# Swapping side chains on a minibinder for a DCC family thiol-disulfide oxidoreductase

The surface this binder covers is mostly helical, with aromatic and aliphatic side chains set among charged residues and a few loops. It belongs to a thiol-disulfide oxidoreductase DCC family protein from Actinomycetes. The minibinder has 63 residues, forming three helices and a short tail.

Target sequence: MTMGDVALERTLIYDADCGFCTRSAKWLARGGAVQIKPWQGIQDLEALGLTESMVEAAAYWADGGEVKAGAETAIAKALIAKGSGWQIAGRLILAPGVRHIAGQVYKLIAKNRHAMPGGTDACRLPS

Starting binder: SLSDEEMAKELMKIAEEGYEEAEKFDKNPELIAEAVKTGSGEYAEALVKIIINLIVFAYYQKQ

All structures and binding effects described here are computed, and none has been measured. Each candidate is built from the running best and compared with it. Swaps are always in the binder, and target residues are labelled as such.

## A15→D/I51→V/A58→L/Q61→Y

This candidate scores far below the starting design and cannot be placed reliably on the target. Originally, A15 rests against target F20, I51 grazes target L92 and I93, A58 sits against target A71 and I75, and Q61 hydrogen-bonds to the backbone of target D15. A charge beside an aromatic ring or extra bulk at 58 could be costly, but the four effects cannot be separated.

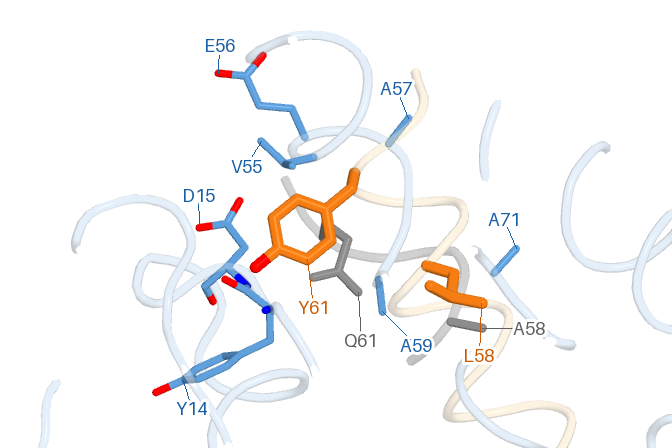
Q61→Y and A58→L laid onto the earlier pose near target D15, E56, A59 and A71, with old side chains gray, new ones orange and target residues blue. Throughout, dashed lines are the polar contacts of just the one model drawn; a bond that most other predictions lack is treated as absent in the text.

## D26→V

Valine at 26 is predicted to be severely damaging. The aspartate, late in helix 1, forms a salt bridge with target R30, and without it no dependable pose emerges. Valine can neither pair with a charge nor hydrogen-bond through its side chain, which suggests that this spot needs a polar partner.

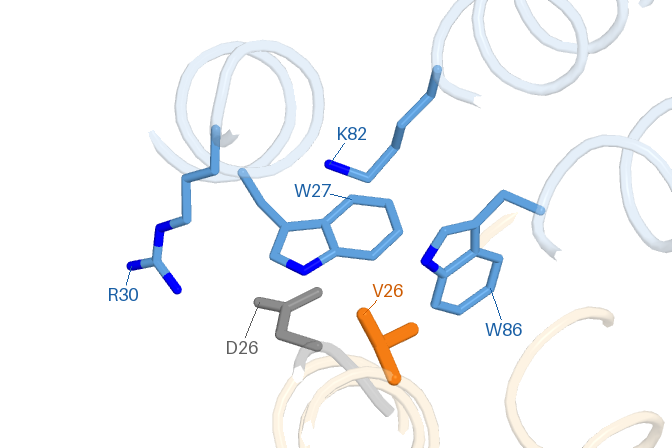
D26→V laid onto the earlier pose, beside target W27, R30, K82 and W86.

## N53→F

With phenylalanine at 53, the modelled interaction gets stronger. The asparagine in helix 3 touches target F20 and hydrogen-bonds to target S24. The ring gives up that bond but lies against target F20, S24 and W27, so filling the space between two aromatics seems the better trade.

Nearby, Y19 loses its contacts with target F20, and D26 moves its salt bridge from target R30 to target K82. This becomes the running best.

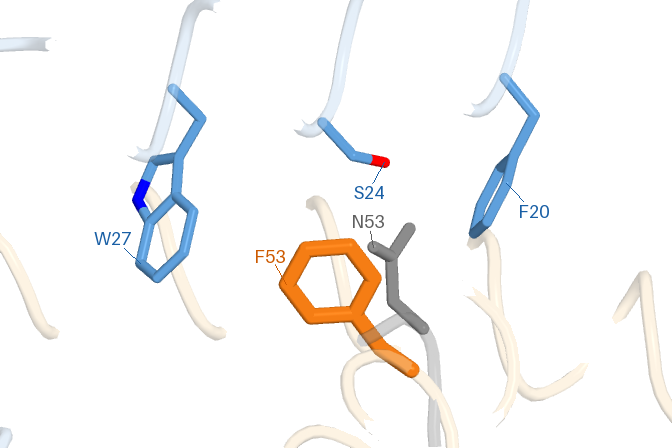
N53→F with target F20, S24 and W27.

## I32→T

This swap is predicted to diminish binding. I32, in helix 2, nestles against target W86 and I88, whereas threonine only brushes target S84 and G85. The smaller, more polar side chain probably leaves that hydrophobic patch poorly covered.

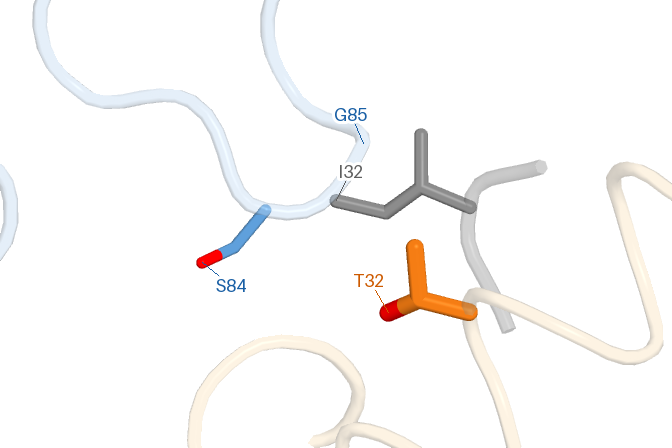
I32→T near target S84 and G85, with the old binder laid onto the new pose.

## K62→S

Serine at 62 is predicted to be tolerated, with no clear gain. This tail residue keeps its backbone hydrogen bond to target D15, and the hydroxyl adds another. An exposed hydrogen bond often just replaces one with water, which may be why little changes. The running best keeps K62.

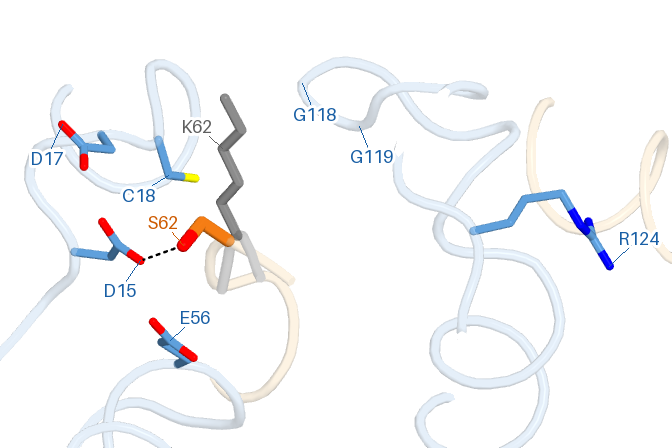
K62→S near target D15, D17, C18 and E56.

## E5→P/I51→V/F53→I/Q61→I

The modelled interaction gets weaker with these four swaps, and the binder shifts. P5 loses the glutamate's contact with target A115, and I53 reaches only target F20. I61 trades the hydrogen bond to target D15 and packing along target E56 to A59 for contact with target F20 and C21. V51 keeps its partners, so the other three are likelier causes, though none is isolated.

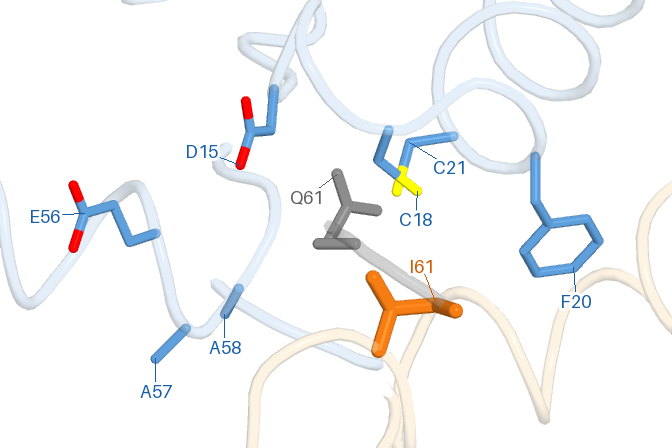
Q61→I among target D15, F20, C21 and E56.

## A58→R

Arginine at 58 scores far below the running best. The binder's alanine, near the end of helix 3, touches target A71 and makes a backbone-to-backbone hydrogen bond with target A59. Arginine gains a salt bridge with target E72 and a hydrogen bond to the backbone of target A57, but loses both original contacts. A small residue probably lets the two main chains approach closely, and the new charge pair does not appear to compensate.

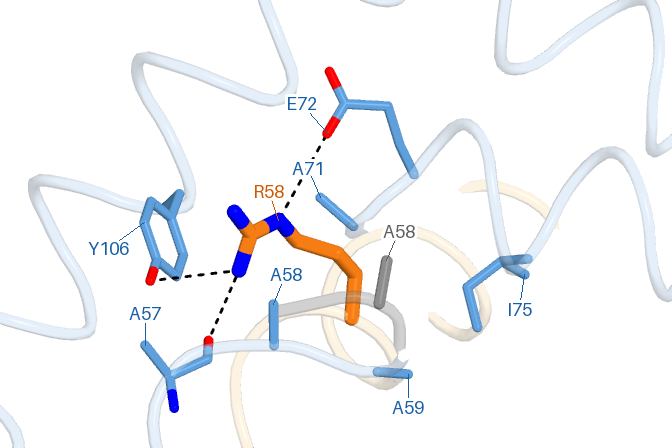
A58→R with target A57, A59, A71 and E72.

## L11→V/A22→L/D26→I/F57→Q

Together these are predicted to diminish binding sharply, and the resulting pose is too uncertain to read. In the running best, L11 meets target V105, L108 and I109, A22 meets target W27, and D26 bonds to target K82 and W86. F57 fills a largely nonpolar pocket of target L12, C21, S24, A25 and I75. Glutamine seems a poor fit there, although losing D26 might be enough by itself.

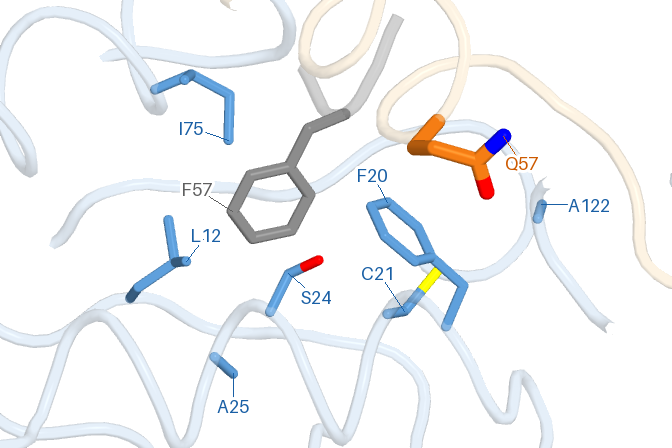
F57→Q with target L12, C21, S24, A25 and I75.

## K9→M

Methionine at 9 leaves predicted binding about level. The lysine in helix 1 only skims target A115, and methionine finds no lasting partner, as might be expected at the rim of an interface. The swap is not kept.

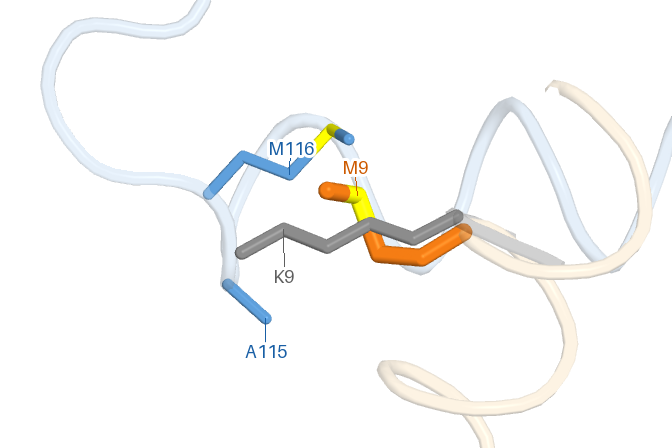
K9→M near target A115 and M116.

## L2→P/A33→E/S40→G/F53→W

This combination scores about the same as the running best and is set aside. W53 covers target F20, S24 and W27 as phenylalanine does, adding a hydrogen bond to that serine. E33 leans on target I88, while loop positions 2 and 40 have no steady partner before or after. A larger aromatic appears acceptable at 53, though opposing effects could be cancelling.

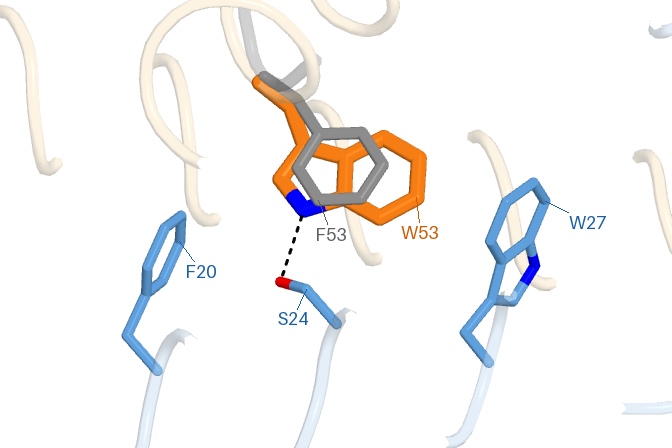
F53→W against target F20, S24 and W27.

## D26→L/V56→L/Y60→M/Q63→E

These swaps are predicted to be damaging. L26 lies against target W27, R30 and W86 but forfeits the aspartate's polar bonds. M60 retains target F20 and M116 while dropping tyrosine's hydrogen bonds to the target backbone. L56 still touches target F20, and residue 63 moves from target R113 to target C18. Given the valine result, position 26 is a reasonable suspect.

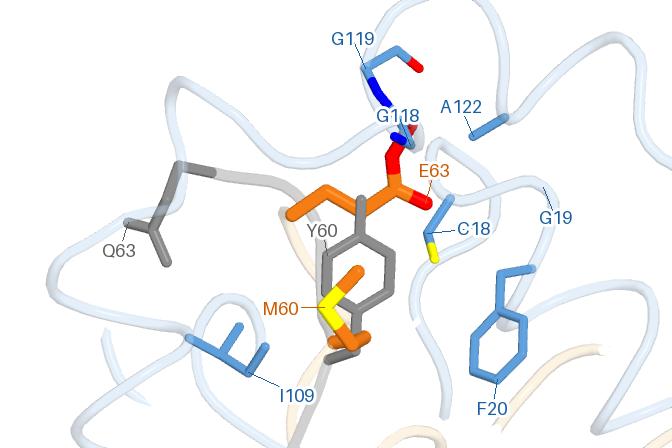
Y60→M and Q63→E near target C18, F20, I109 and G118.

## A22→F/I32→L/I51→F/Y60→V

Here the modelled interaction gets much weaker. F22 adds contact with target W86, L32 loses target I88, and F51 leaves target A89 and L92 for target V98 and I101. V60 hardly reaches the target, where tyrosine is well surrounded, and F53 parts from target W27. Valine may be too short, and the new rings may disturb the seating of the helices.

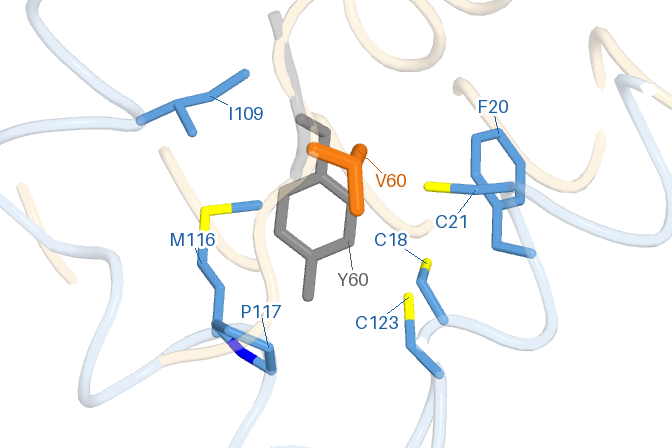
Y60→V with target C18, F20, C21, M116 and C123.

## D4→E/M12→Q/L47→F/K62→L

The candidate scores below the running best. E4 touches target L108 but loses the salt bridge to target K111, and Q12 keeps target M116 while releasing target F20 and P117. F47 stays on target L92, and L62 no longer bonds to target D15. Several modest losses at both ends of the binder may be adding up.

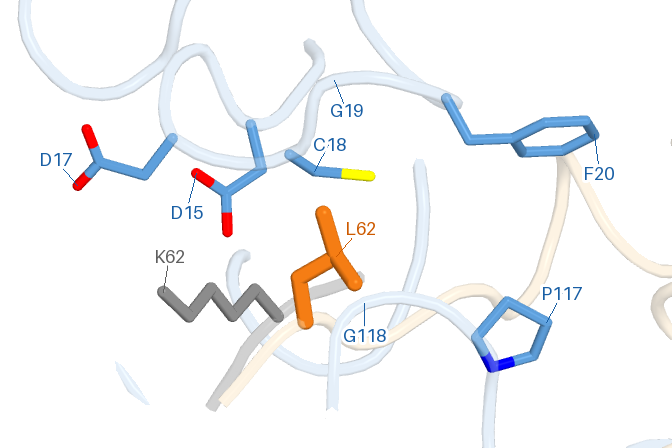
K62→L near target D15, D17 and C18.

## M7→H/Y19→F/E23→F/F57→P

This set is predicted to diminish binding greatly. H7 nearly leaves target L108, F19 loses target S24 and W27, and F23 replaces a salt bridge to target R30 with packing. P57 reaches only target F20 and C21, vacating most of phenylalanine's pocket. Proline also lacks the backbone NH that helices rely on, making it a plausible but unproven main cause.

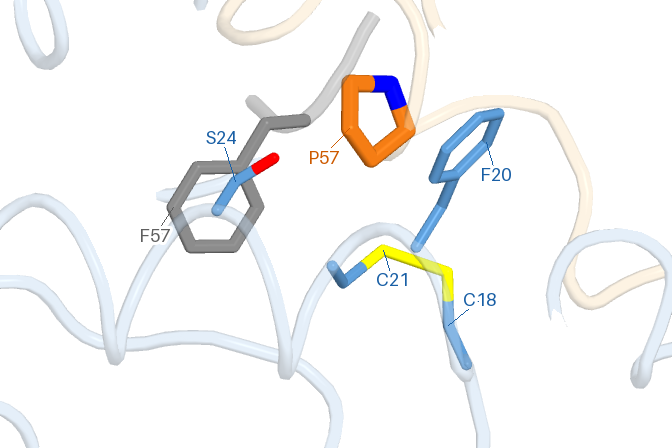
F57→P near target C18, F20, C21 and S24, with the old binder laid onto the new pose.

## Y60→L

Leucine at 60 is predicted to boost binding. Just past helix 3, the tyrosine contacts target C18, F20, I109, M116 and G118 and hydrogen-bonds to the backbone of the last two. Leucine keeps only the packing with target C18, F20 and M116, so the contacts do not explain the gain.

It may simply fit more comfortably while reaching further than valine. The earlier methionine and valine came with other swaps, so neither can be judged alone. L60 joins F53 in the running best.

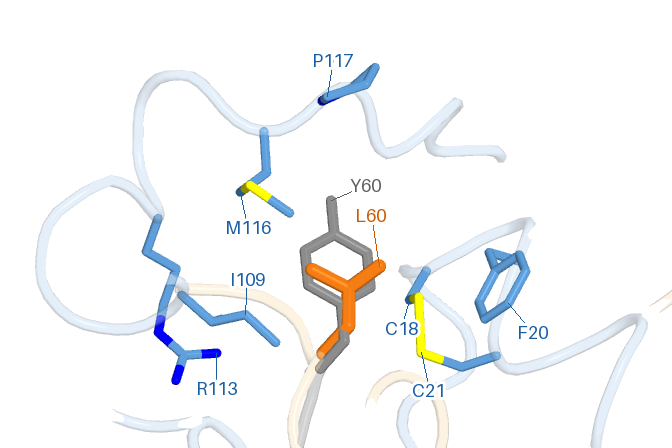
Y60→L among target C18, F20, I109 and M116.

## E10→A/S40→G/Y43→E/F53→W

Predicted binding is essentially unchanged, and none of these swaps is adopted here. Positions 10, 40 and 43 have no persistent target contact in either form. W53 again spans target F20, S24 and W27 and hydrogen-bonds to the serine, supporting the idea that either ring serves.

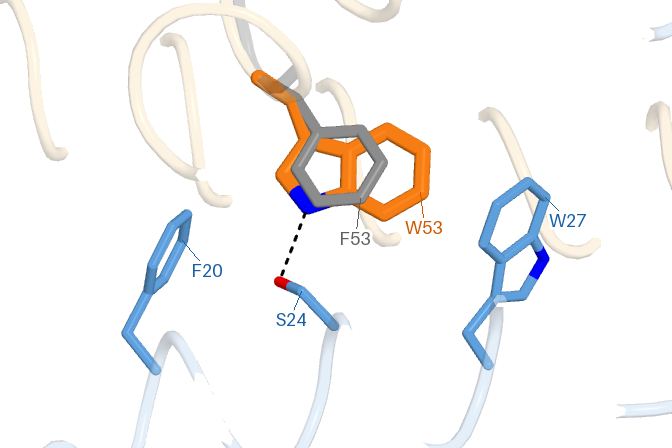
F53→W beside target F20, S24 and W27.

## L2→P/K27→E/Y43→E/I52→T

This group is predicted to be advantageous, and all four swaps carry forward. None of these positions steadily touches the target, before or after. Elsewhere, D4 and A8 gain contact with target L108 and I32 with target G85, while P29 and the tail lose some contacts. The effect is presumably indirect, perhaps through the binder's fold or its more negative charge, and no single swap can take the credit.

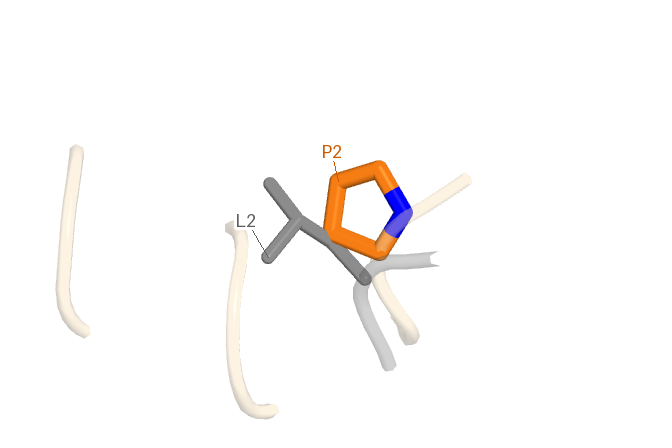
L2→P, with no target residue near enough to draw.

## E5→Q/D26→F/V56→L/K62→F

With these swaps the modelled interaction gets far weaker. Q5 still meets target A115, and L56 keeps target F20 but loses target I109. F62 exchanges target E56 and R113 for target D15 and D17. F26 rests on target R30 in place of the bonds to target K82 and W86. The blame cannot be assigned, but every candidate with a hydrophobic residue at 26 scores below its parent.

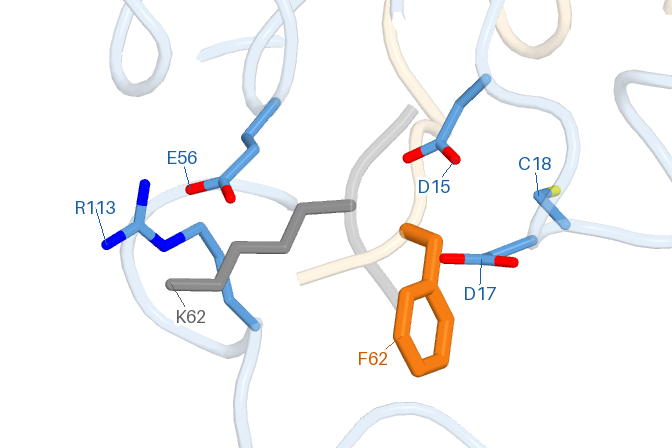
K62→F near target D15, D17, E56 and R113.

## The overall best and what this target wants

The best design carries L2→P/K27→E/Y43→E/I52→T/N53→F/Y60→L. It scores far above the start, and its interface is confidently predicted.

Final binder: SPSDEEMAKELMKIAEEGYEEAEKFDENPELIAEAVKTGSGEEAEALVKIITFLIVFAYLQKQ

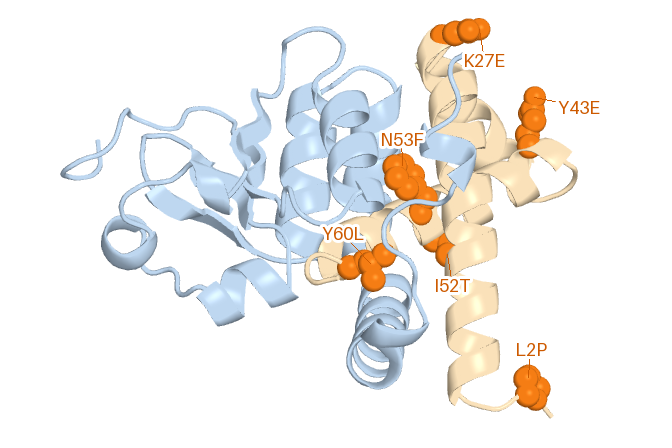
The final complex, with the target pale blue, the binder pale orange and side chains that differ from the start as orange spheres.

The predictions favor a hydrophobic centre built on helix 3: phenylalanine or tryptophan at 53 between target F20 and W27, a small residue at 58 that permits backbone pairing with target A59, and leucine over tyrosine at 60. F57 in the pocket by target L12 and I75 also looks worth keeping, as do L11, M12 and the hydrogen-bonding Q61, though that evidence comes from combined swaps.

Around target W86, they favor hydrophobic isoleucine at 32 and aspartate at 26, within reach of target K82 or R30. Position 9 accepts methionine and position 62 accepts serine, and residues outside the interface can still improve predicted binding.

The changes to avoid, on these predictions, are a hydrophobic residue at 26, bulk at 58, a small polar residue at 32 and probably the loss of the ring at 53 or 57. An added hydrogen bond or salt bridge does not by itself promise a stronger modelled interaction, so check what it displaces.